Minibinder substitutions against immunodominant staphylococcal antigen B

The target is immunodominant staphylococcal antigen B.

Target sequence: MNMHKLVKVLASAGIAATVVTSAHVASGDDGMNTVEAAESKNSNYKYQGDTGYGDGNFLLNDALIKTLEEDGDLAFNGHAIEASETDYEKRAKKKSEFVEEHDQKFTLRGGTATKVVFPIQEETLSIDEVTEAYGDDYEVKKDKDDKYETYVYKLGDQKDEAEKNVIAFKVENDFVTQGTIGYSSSY

Starting binder sequence: SSALEEAIRRVLAMLTYPELRELQDEVRDYLEEAEENGNEVDEEEYELAWMIYRLLREQMEAYEQ

Co-folded model of the target and the binder:
């Protein structure tokens, strides 16, 4: 594994392999999530700040969903998101950069995020709430060990499925534990 | 944890810039592979790799100043 050097570095520091527990950050001093899609002729969604460190309700926001469906401008904390398979493939040969902003994990390729991941606290966002907001036109990918399922939506009117914007929900016991905007070859 | 982060920072501070770059490339390769294989990664290892990648970026940026 290309992890040998990493493990050796950590062992030399005397670091036990320990689960990192993220420190909770309460909603910022503004307490406000900014949505700008309502101010545009075309659907746009521009989010600033944390997403609540497990509160997935922002994923049900009509402006976000409409932006994905209409292929509008999407950004989180200044990172533009290009969420289709085609967007990924255009950038696949570029070196990845991994950036964490607040509670969001971005995979950047050429300065553009092809993927952003959001942790969702168990038992806070149900799959029923997701399907109510996103509809029933999803694919389900099952974990090989039957621990969870991933509900994958490809959104938009594009004829080529590879050009549709992807949002996926990792589900355990009828509740979402992770949301992902962007293409992944694993689904 | 801050204790784990601090220990890693101390180790990274002992590395030269070329060593930091090589380690970052290895961690990047791991993260890229993990994203392609999504459901088959060890979550603790994955989260640790994200943290180390961030700390590597911080240390390398310090050299550039």
């Amino acid at each position: 594994m290309n992890m040998h050097k990493l493990v050796k570095v950590l062992a030399s520091a005397g670091i036990a392999a320990t689960v990192v527990t993220s420190a909770h950050v309460a909603s910022g001093d503004d307490g406000m999530n900014t949505v700008e899609a309502a101010e545009s002729k075309n659907s746009n969604y521009k989010y600033q700040g944390d997403t609540g460190y497990g509160d997935g309700n922002f994923l049900l926001n009509d402006a976000l969903i409409k932006t994905l469906e209409e292929d509008g401008d999407l950004a989180f904390n200044g990172h533009a998101i290009e969420a289709s398979e085609t967007d990924y493939e255009k950038r696949a040969k570029k070196k990845s950069e991994f950036v964490e902003e607040h509670d969001q994990k971005f995979t950047l390729r050429g300065g553009t995020a092809t993927k952003v991941v959001f942790p969702i606290q168990e038992e806070t966002l149900s799959i029923d709430e997701v399907t109510e907001a996103y509809g029933d036109d999803y694919e389900v990918k099952k974990d090989k060990d039957d621990k969870y399922e991933t509900y994958v939506y490809k959104l938009g009117d594009q004829k080529d499925e590879a050009e549709k914007n992807v949002i996926a929900f990792k589900v355990e016991n009828d509740f979402v534990t992770q949301g992902t905007i962007g293409y992944s070859s694993s689904y | 944890s801050s204790a784990l982060e601090e220990a890693i920072r101390r180790v990274l501070a002992m590395l030269t810039y070329p060593e930091l770059r090589e380690l970052q490339d290895e961690v990047r390769d791991y993260l890229e592979e993990a994203e392609e294989n999504g459901n088959e990664v060890d979550e603790e290892e994955y989260e640790l790799a994200w943290m180390i990648y961030r700390l590597l970026r911080e240390q390398m940026e310090a050299y550039e100043q």

Every structure and outcome described here is computed, not measured.

What does p.Ala7Val do in the binder's first helix, where alanine rests against target Ile15? It is predicted to be neutral and is not kept. Valine, though larger, finds no steady partner.

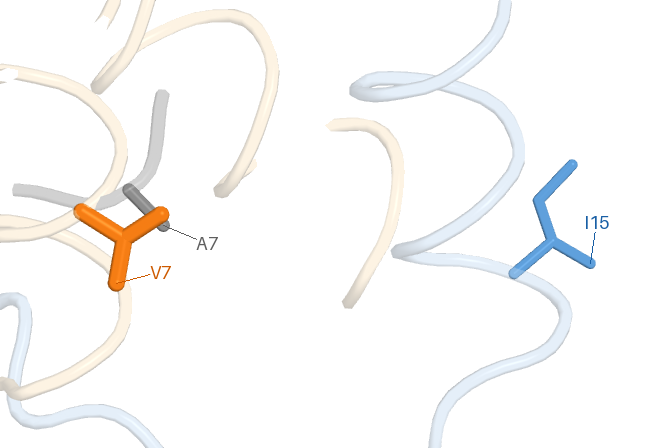
The p.Ala7Val site is shown with target Ile15, with the old side chain gray, the new one orange and the target blue. The close-ups each come from a single predicted structure, whose polar contacts are dashed; the text goes by what most predictions agree on, which may be fewer bonds.

How does p.Leu23Tyr/p.Gly38Ser/p.Glu43Ile fare? Binder Leu23, in the second helix, meets target Leu6, loop residue Gly38 grazes target Ser186, and Glu43, in the third helix, forms a salt bridge with target Lys170. The variant scores level with the start, which stays. Tyrosine keeps the Leu6 contact, and the serine backbone hydrogen-bonds to target Tyr148 and Ser186, perhaps offsetting the lost salt bridge.

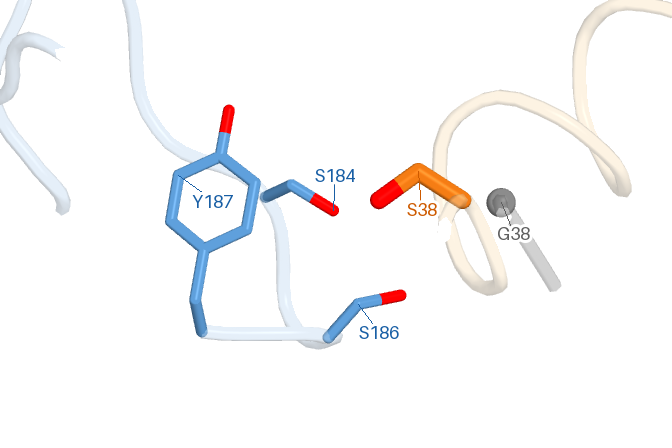
The p.Gly38Ser site appears with target Ser184, Ser186 and Tyr187.

What follows from p.Glu26Leu/p.Gly38Pro/p.Asn39Gly? In the binder's second helix, Glu26 lies against target Lys5, while in the following loop Gly38 brushes target Ser186 and Asn39 meets target Tyr148. This variant comes out ahead in the prediction and becomes the working design. In a shifted pose, leucine contacts target Ala13 and Ile15, and proline rests on target Ser186. Nonpolar packing or proline's rigidity may help, but no substitution is isolated.

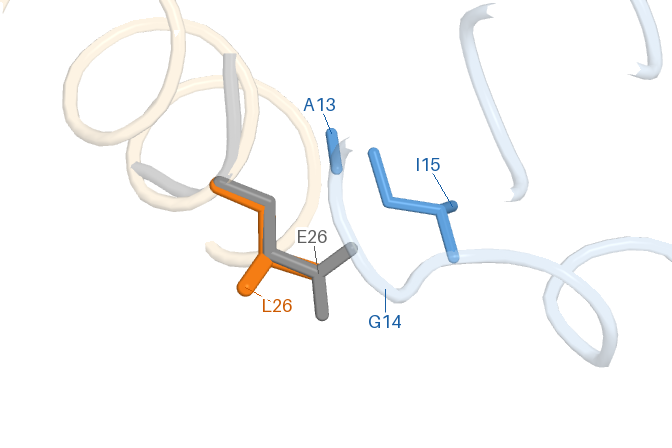
The p.Glu26Leu site appears with target Ala13, Gly14 and Ile15, the old binder overlaid on the new pose.

What about p.Leu15Met/p.Val27Ala/p.Tyr30Phe? Binder loop residue Leu15 has no steady partner, and second-helix Val27 and Tyr30 only skim the target around Ala13. The predicted effect is negative, so the working design stands. The binder moves, placing methionine on target Ala13, alanine on target Leu6 and phenylalanine on the target's first three residues. These added contacts do not explain the decline.

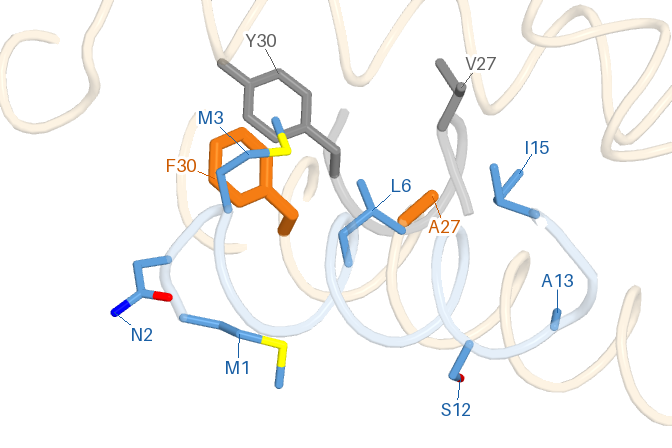
The p.Val27Ala/p.Tyr30Phe sites appear with target Met1, Asn2, Met3, Leu6 and Ala13.

How does the binder respond to p.Arg28His/p.Ala49Val/p.Met60Phe? Its second-helix Arg28 lies against target Lys95, Ser96 and Phe98, bonds to the Ser96 backbone and pairs with target Glu97. In its third helix, Ala49 grazes target Val9 and Met60 has no steady contact. The variant scores far below the working design and is dropped. Histidine still reaches Ser96 and Phe98, but the salt bridge disappears and the pose shifts. Losing arginine's reach and charge is a plausible cause, though the other substitutions may contribute.

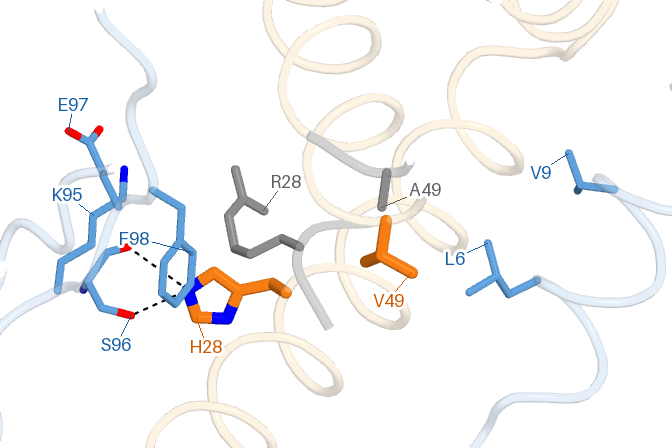
The p.Arg28His/p.Ala49Val sites appear with target Val9, Lys95, Ser96, Glu97 and Phe98.

What does p.Leu15Met do alone, at a loop position without a steady partner? It is computed to be neutral and is set aside. The pose shifts, but methionine forms no lasting contact either.

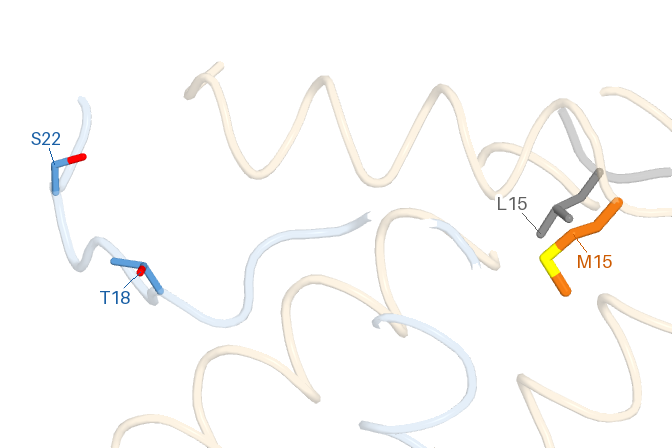
The p.Leu15Met site appears with target Thr18 and Ser22.

Does p.Glu61Tyr matter, late in the third helix where glutamate holds no target residue? The prediction is essentially unchanged, and glutamate stays. Despite a shifted pose, the ring finds nothing to settle against.

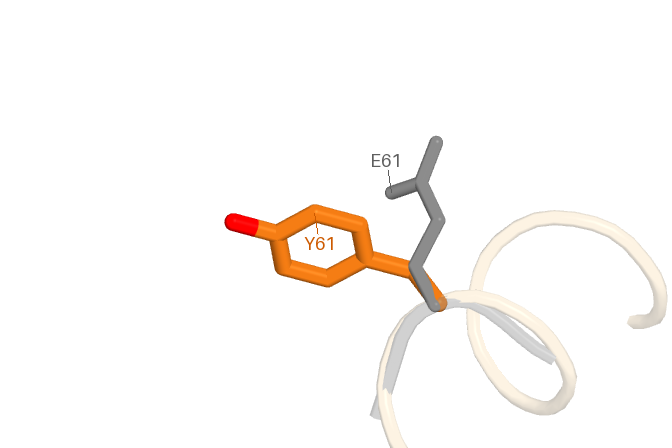
The p.Glu61Tyr site has no target residue nearby in this overlay of the old binder on the new pose.

And p.Thr16Ser, at another binder loop position lacking steady contact? It scores alongside the working design and is not adopted. Serine also stays unengaged, while the pose shifts and binder Trp50 loses touch with target Glu100.

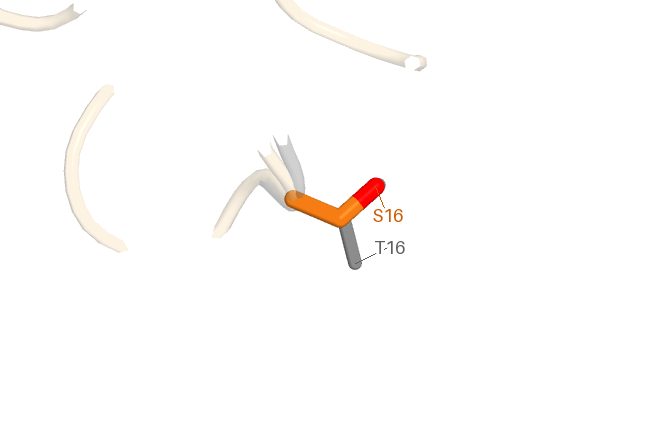
The p.Thr16Ser site appears without target neighbors, the old binder overlaid on the new pose.

What comes of p.Tyr30Phe/p.Glu43Asn/p.Trp50Phe? Binder Tyr30 skims target Ser12 and Ala13, Glu43 pairs with target Lys170, and third-helix Trp50 covers target strand residues Phe98, Val99, Glu100 and Lys105. The predicted effect is strongly positive, making this the working design. In the new pose, asparagine hydrogen-bonds to target Lys170 and Thr177 and, through its backbone, to target Tyr148. Binder Phe50 covers the same patch as tryptophan, and Phe30 has no steady partner. The hydrogen bonds are a likely contributor, though this variant alone cannot show that.

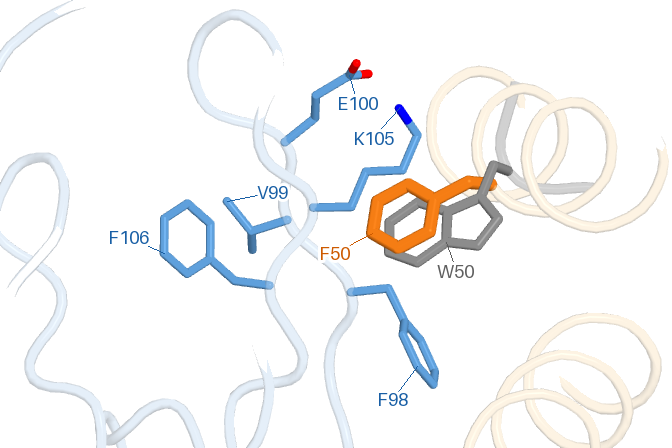
The p.Trp50Phe site appears with target Phe98, Val99, Glu100, Lys105 and Phe106.

Where does p.Leu4Ile/p.Leu26Ile/p.Tyr53Leu land? Binder Leu4 and Leu26 lightly touch the target's N-terminal stretch, while third-helix Tyr53 bonds to target Glu97 and leans on target Phe98. It comes out even in the prediction and is not kept. The isoleucines remain peripheral, and leucine retains Phe98 without the hydrogen bond. Gains elsewhere, including a salt bridge from binder Glu35 to target Lys115, may compensate.

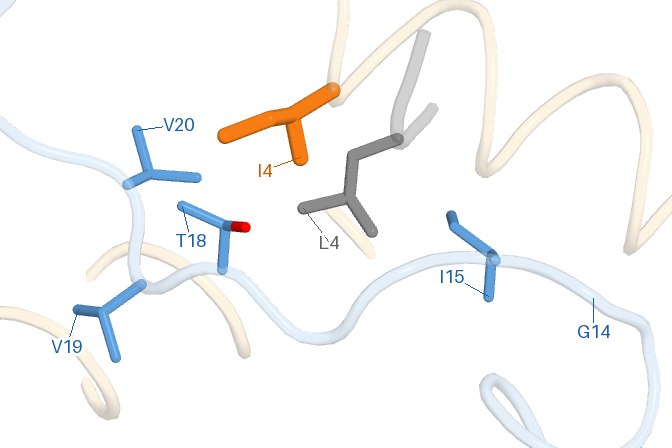
The p.Leu4Ile site appears with target Ile15, Thr18 and Val19.

What happens with p.Val27Tyr/p.Leu31Phe/p.Arg57Asn? Binder Val27 now lacks a steady partner, second-helix Leu31 contacts target Phe98, and third-helix Arg57 pairs with target Glu97. The set is predicted to be neutral, leaving the working design in place. Tyrosine only brushes the target, and phenylalanine keeps the Phe98 contact. New salt bridges from binder Glu35 to target Arg109 and Lys115 may balance the one lost with arginine.

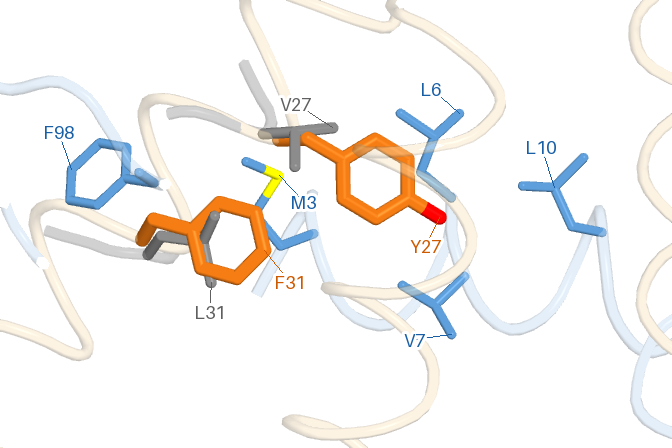
The p.Val27Tyr/p.Leu31Phe sites appear with target Met3, Val7, Leu10 and Phe98.

What if p.Asn43Glu restores the original residue, replacing the asparagine bonded to target Tyr148, Lys170 and Thr177? The variant comes out far behind in the prediction, so asparagine stays. Glutamate regains the Lys170 salt bridge but loses the bonds to Tyr148 and Thr177, and the pose shifts. This single change suggests that the site prefers a short amide with several partners to one charge pair. Merely removing the charge seems insufficient, since the earlier isoleucine variant brings no gain.

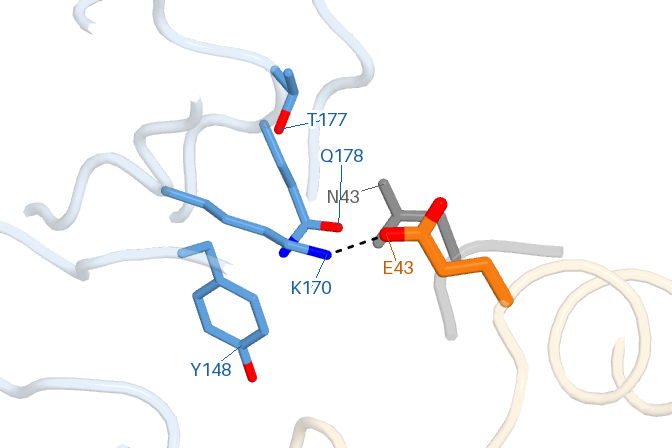
The p.Asn43Glu site appears with target Tyr148, Lys170, Thr177 and Gln178.

How does the binder's second loop take p.Asn37Asp/p.Gly39Trp/p.Asp42Glu? Its Asn37 grazes target Ser184 and Ser186, Gly39 sits loosely near target Asp143, and Asp42 pairs with target Lys147 and bonds to target Tyr148. The combination is computed to be unfavorable and is discarded. Glutamate keeps both partners, and tryptophan spreads over target Lys141, Asp143, Thr150 and Ser186 in a shifted pose. The contacts give no clear explanation, though the loop may need glycine's flexibility.

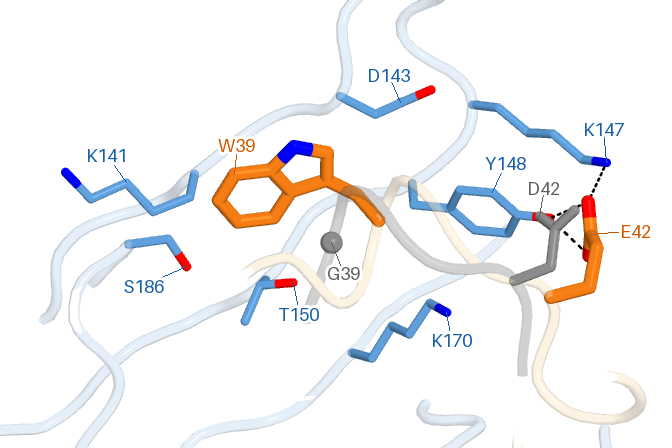
The p.Gly39Trp/p.Asp42Glu sites appear with target Lys141, Asp143, Lys147, Tyr148 and Thr150.

What is the effect of p.Glu35Asn, in the second helix? The glutamate hydrogen-bonds to target Thr107, lies against target Lys115, and bonds through its backbone to Lys115 and target Ser184. The substitution is predicted to be beneficial and joins the working design. Asparagine preserves those bonds, while binder Pro38 gains contact with target Ser184 and binder Arg57 bonds to the backbone of target Phe98. The shorter, neutral side chain may let its surroundings fit more closely.

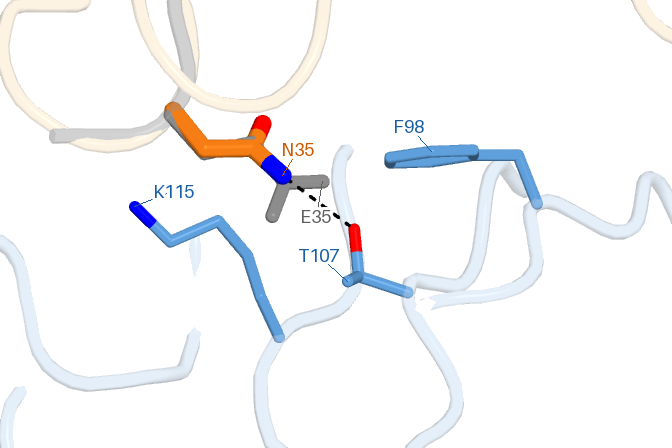
The p.Glu35Asn site appears with target Phe98, Thr107 and Lys115.

What does p.Arg28Leu/p.Leu31Tyr/p.Asp42Gly do? Binder Arg28 pairs with target Glu97, Leu31 rests on target Phe98, and Asp42 engages target Lys144, Lys147 and Tyr148. The variant scores far below the working design and is rejected. The binder cannot be placed reliably, so its new contacts are unknown. Removing salt bridges at two sites may be responsible, as may crowding by tyrosine.

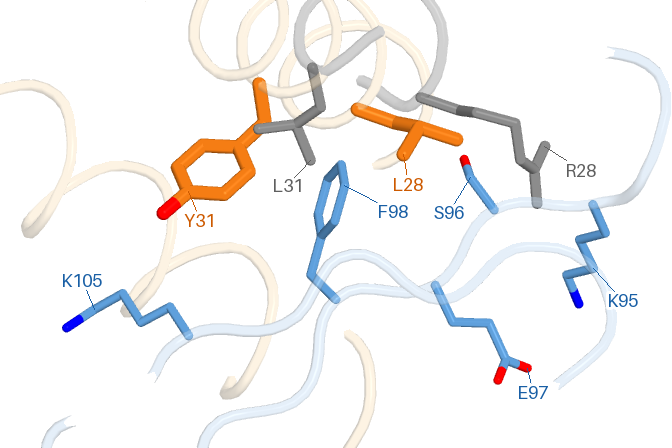
The p.Arg28Leu/p.Leu31Tyr sites appear with target Lys95, Ser96, Glu97 and Phe98.

How does p.Val27Ala fare alone, where valine has no steady partner? The predicted effect is negligible, and valine stays. Alanine just reaches target Leu6, and contacts gained near the target's N terminus may offset polar ones lost elsewhere.

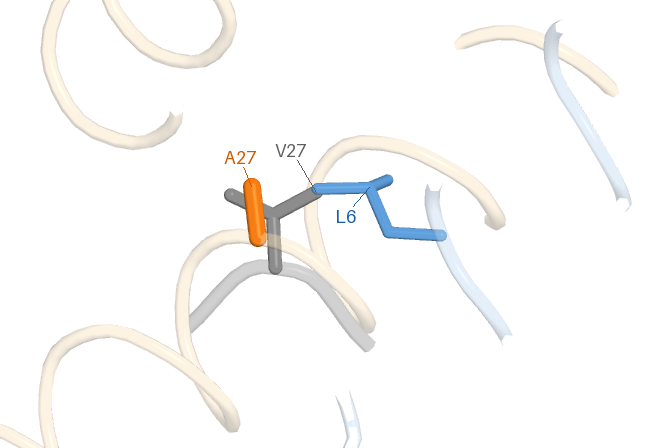
The p.Val27Ala site appears with target Leu6.

The best design overall carries p.Glu26Leu/p.Tyr30Phe/p.Glu35Asn/p.Gly38Pro/p.Asn39Gly/p.Glu43Asn/p.Trp50Phe. It comes out far ahead of the start in the prediction, with a confidently modelled interface.

Final binder sequence: SSALEEAIRRVLAMLTYPELRELQDLVRDFLEEANENPGEVDNEEYELAFMIYRLLREQMEAYEQ

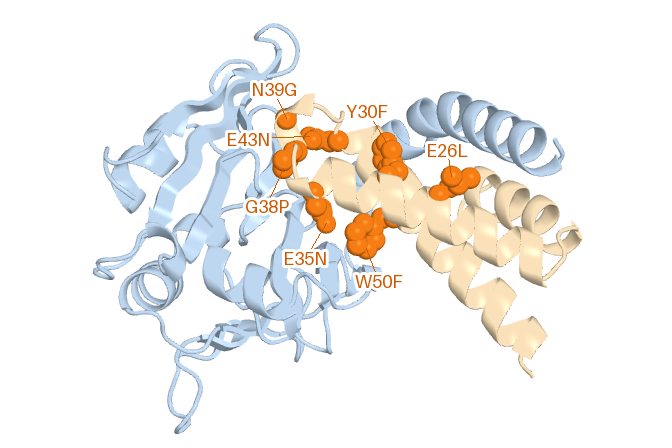
The final complex shows the target in pale blue and the binder in pale orange, with substituted side chains as orange spheres.

The predictions favor short, neutral amides at two binder positions: Asn43, bonding to target Lys170, Thr177 and Gln178, and Asn35, beside target Thr107 and Lys115. Each scores above glutamate in a single substitution, by a large margin at position 43. The favored design also surrounds target Phe98 with hydrophobic or aromatic side chains at binder positions 31, 50 and 53, where some variation in size appears tolerated.

Less directly, since the evidence comes from combined substitutions, the predictions favor keeping binder Arg28 opposite target Glu97 and an acidic residue at binder position 42 near target Lys144 and Lys147. They argue against removing those charges, restoring glutamate at 35 or 43, or perhaps placing a bulky residue at loop position 39. The substitutions tried at peripheral binder positions 7, 15, 16, 27 and 61 offer no predicted gain.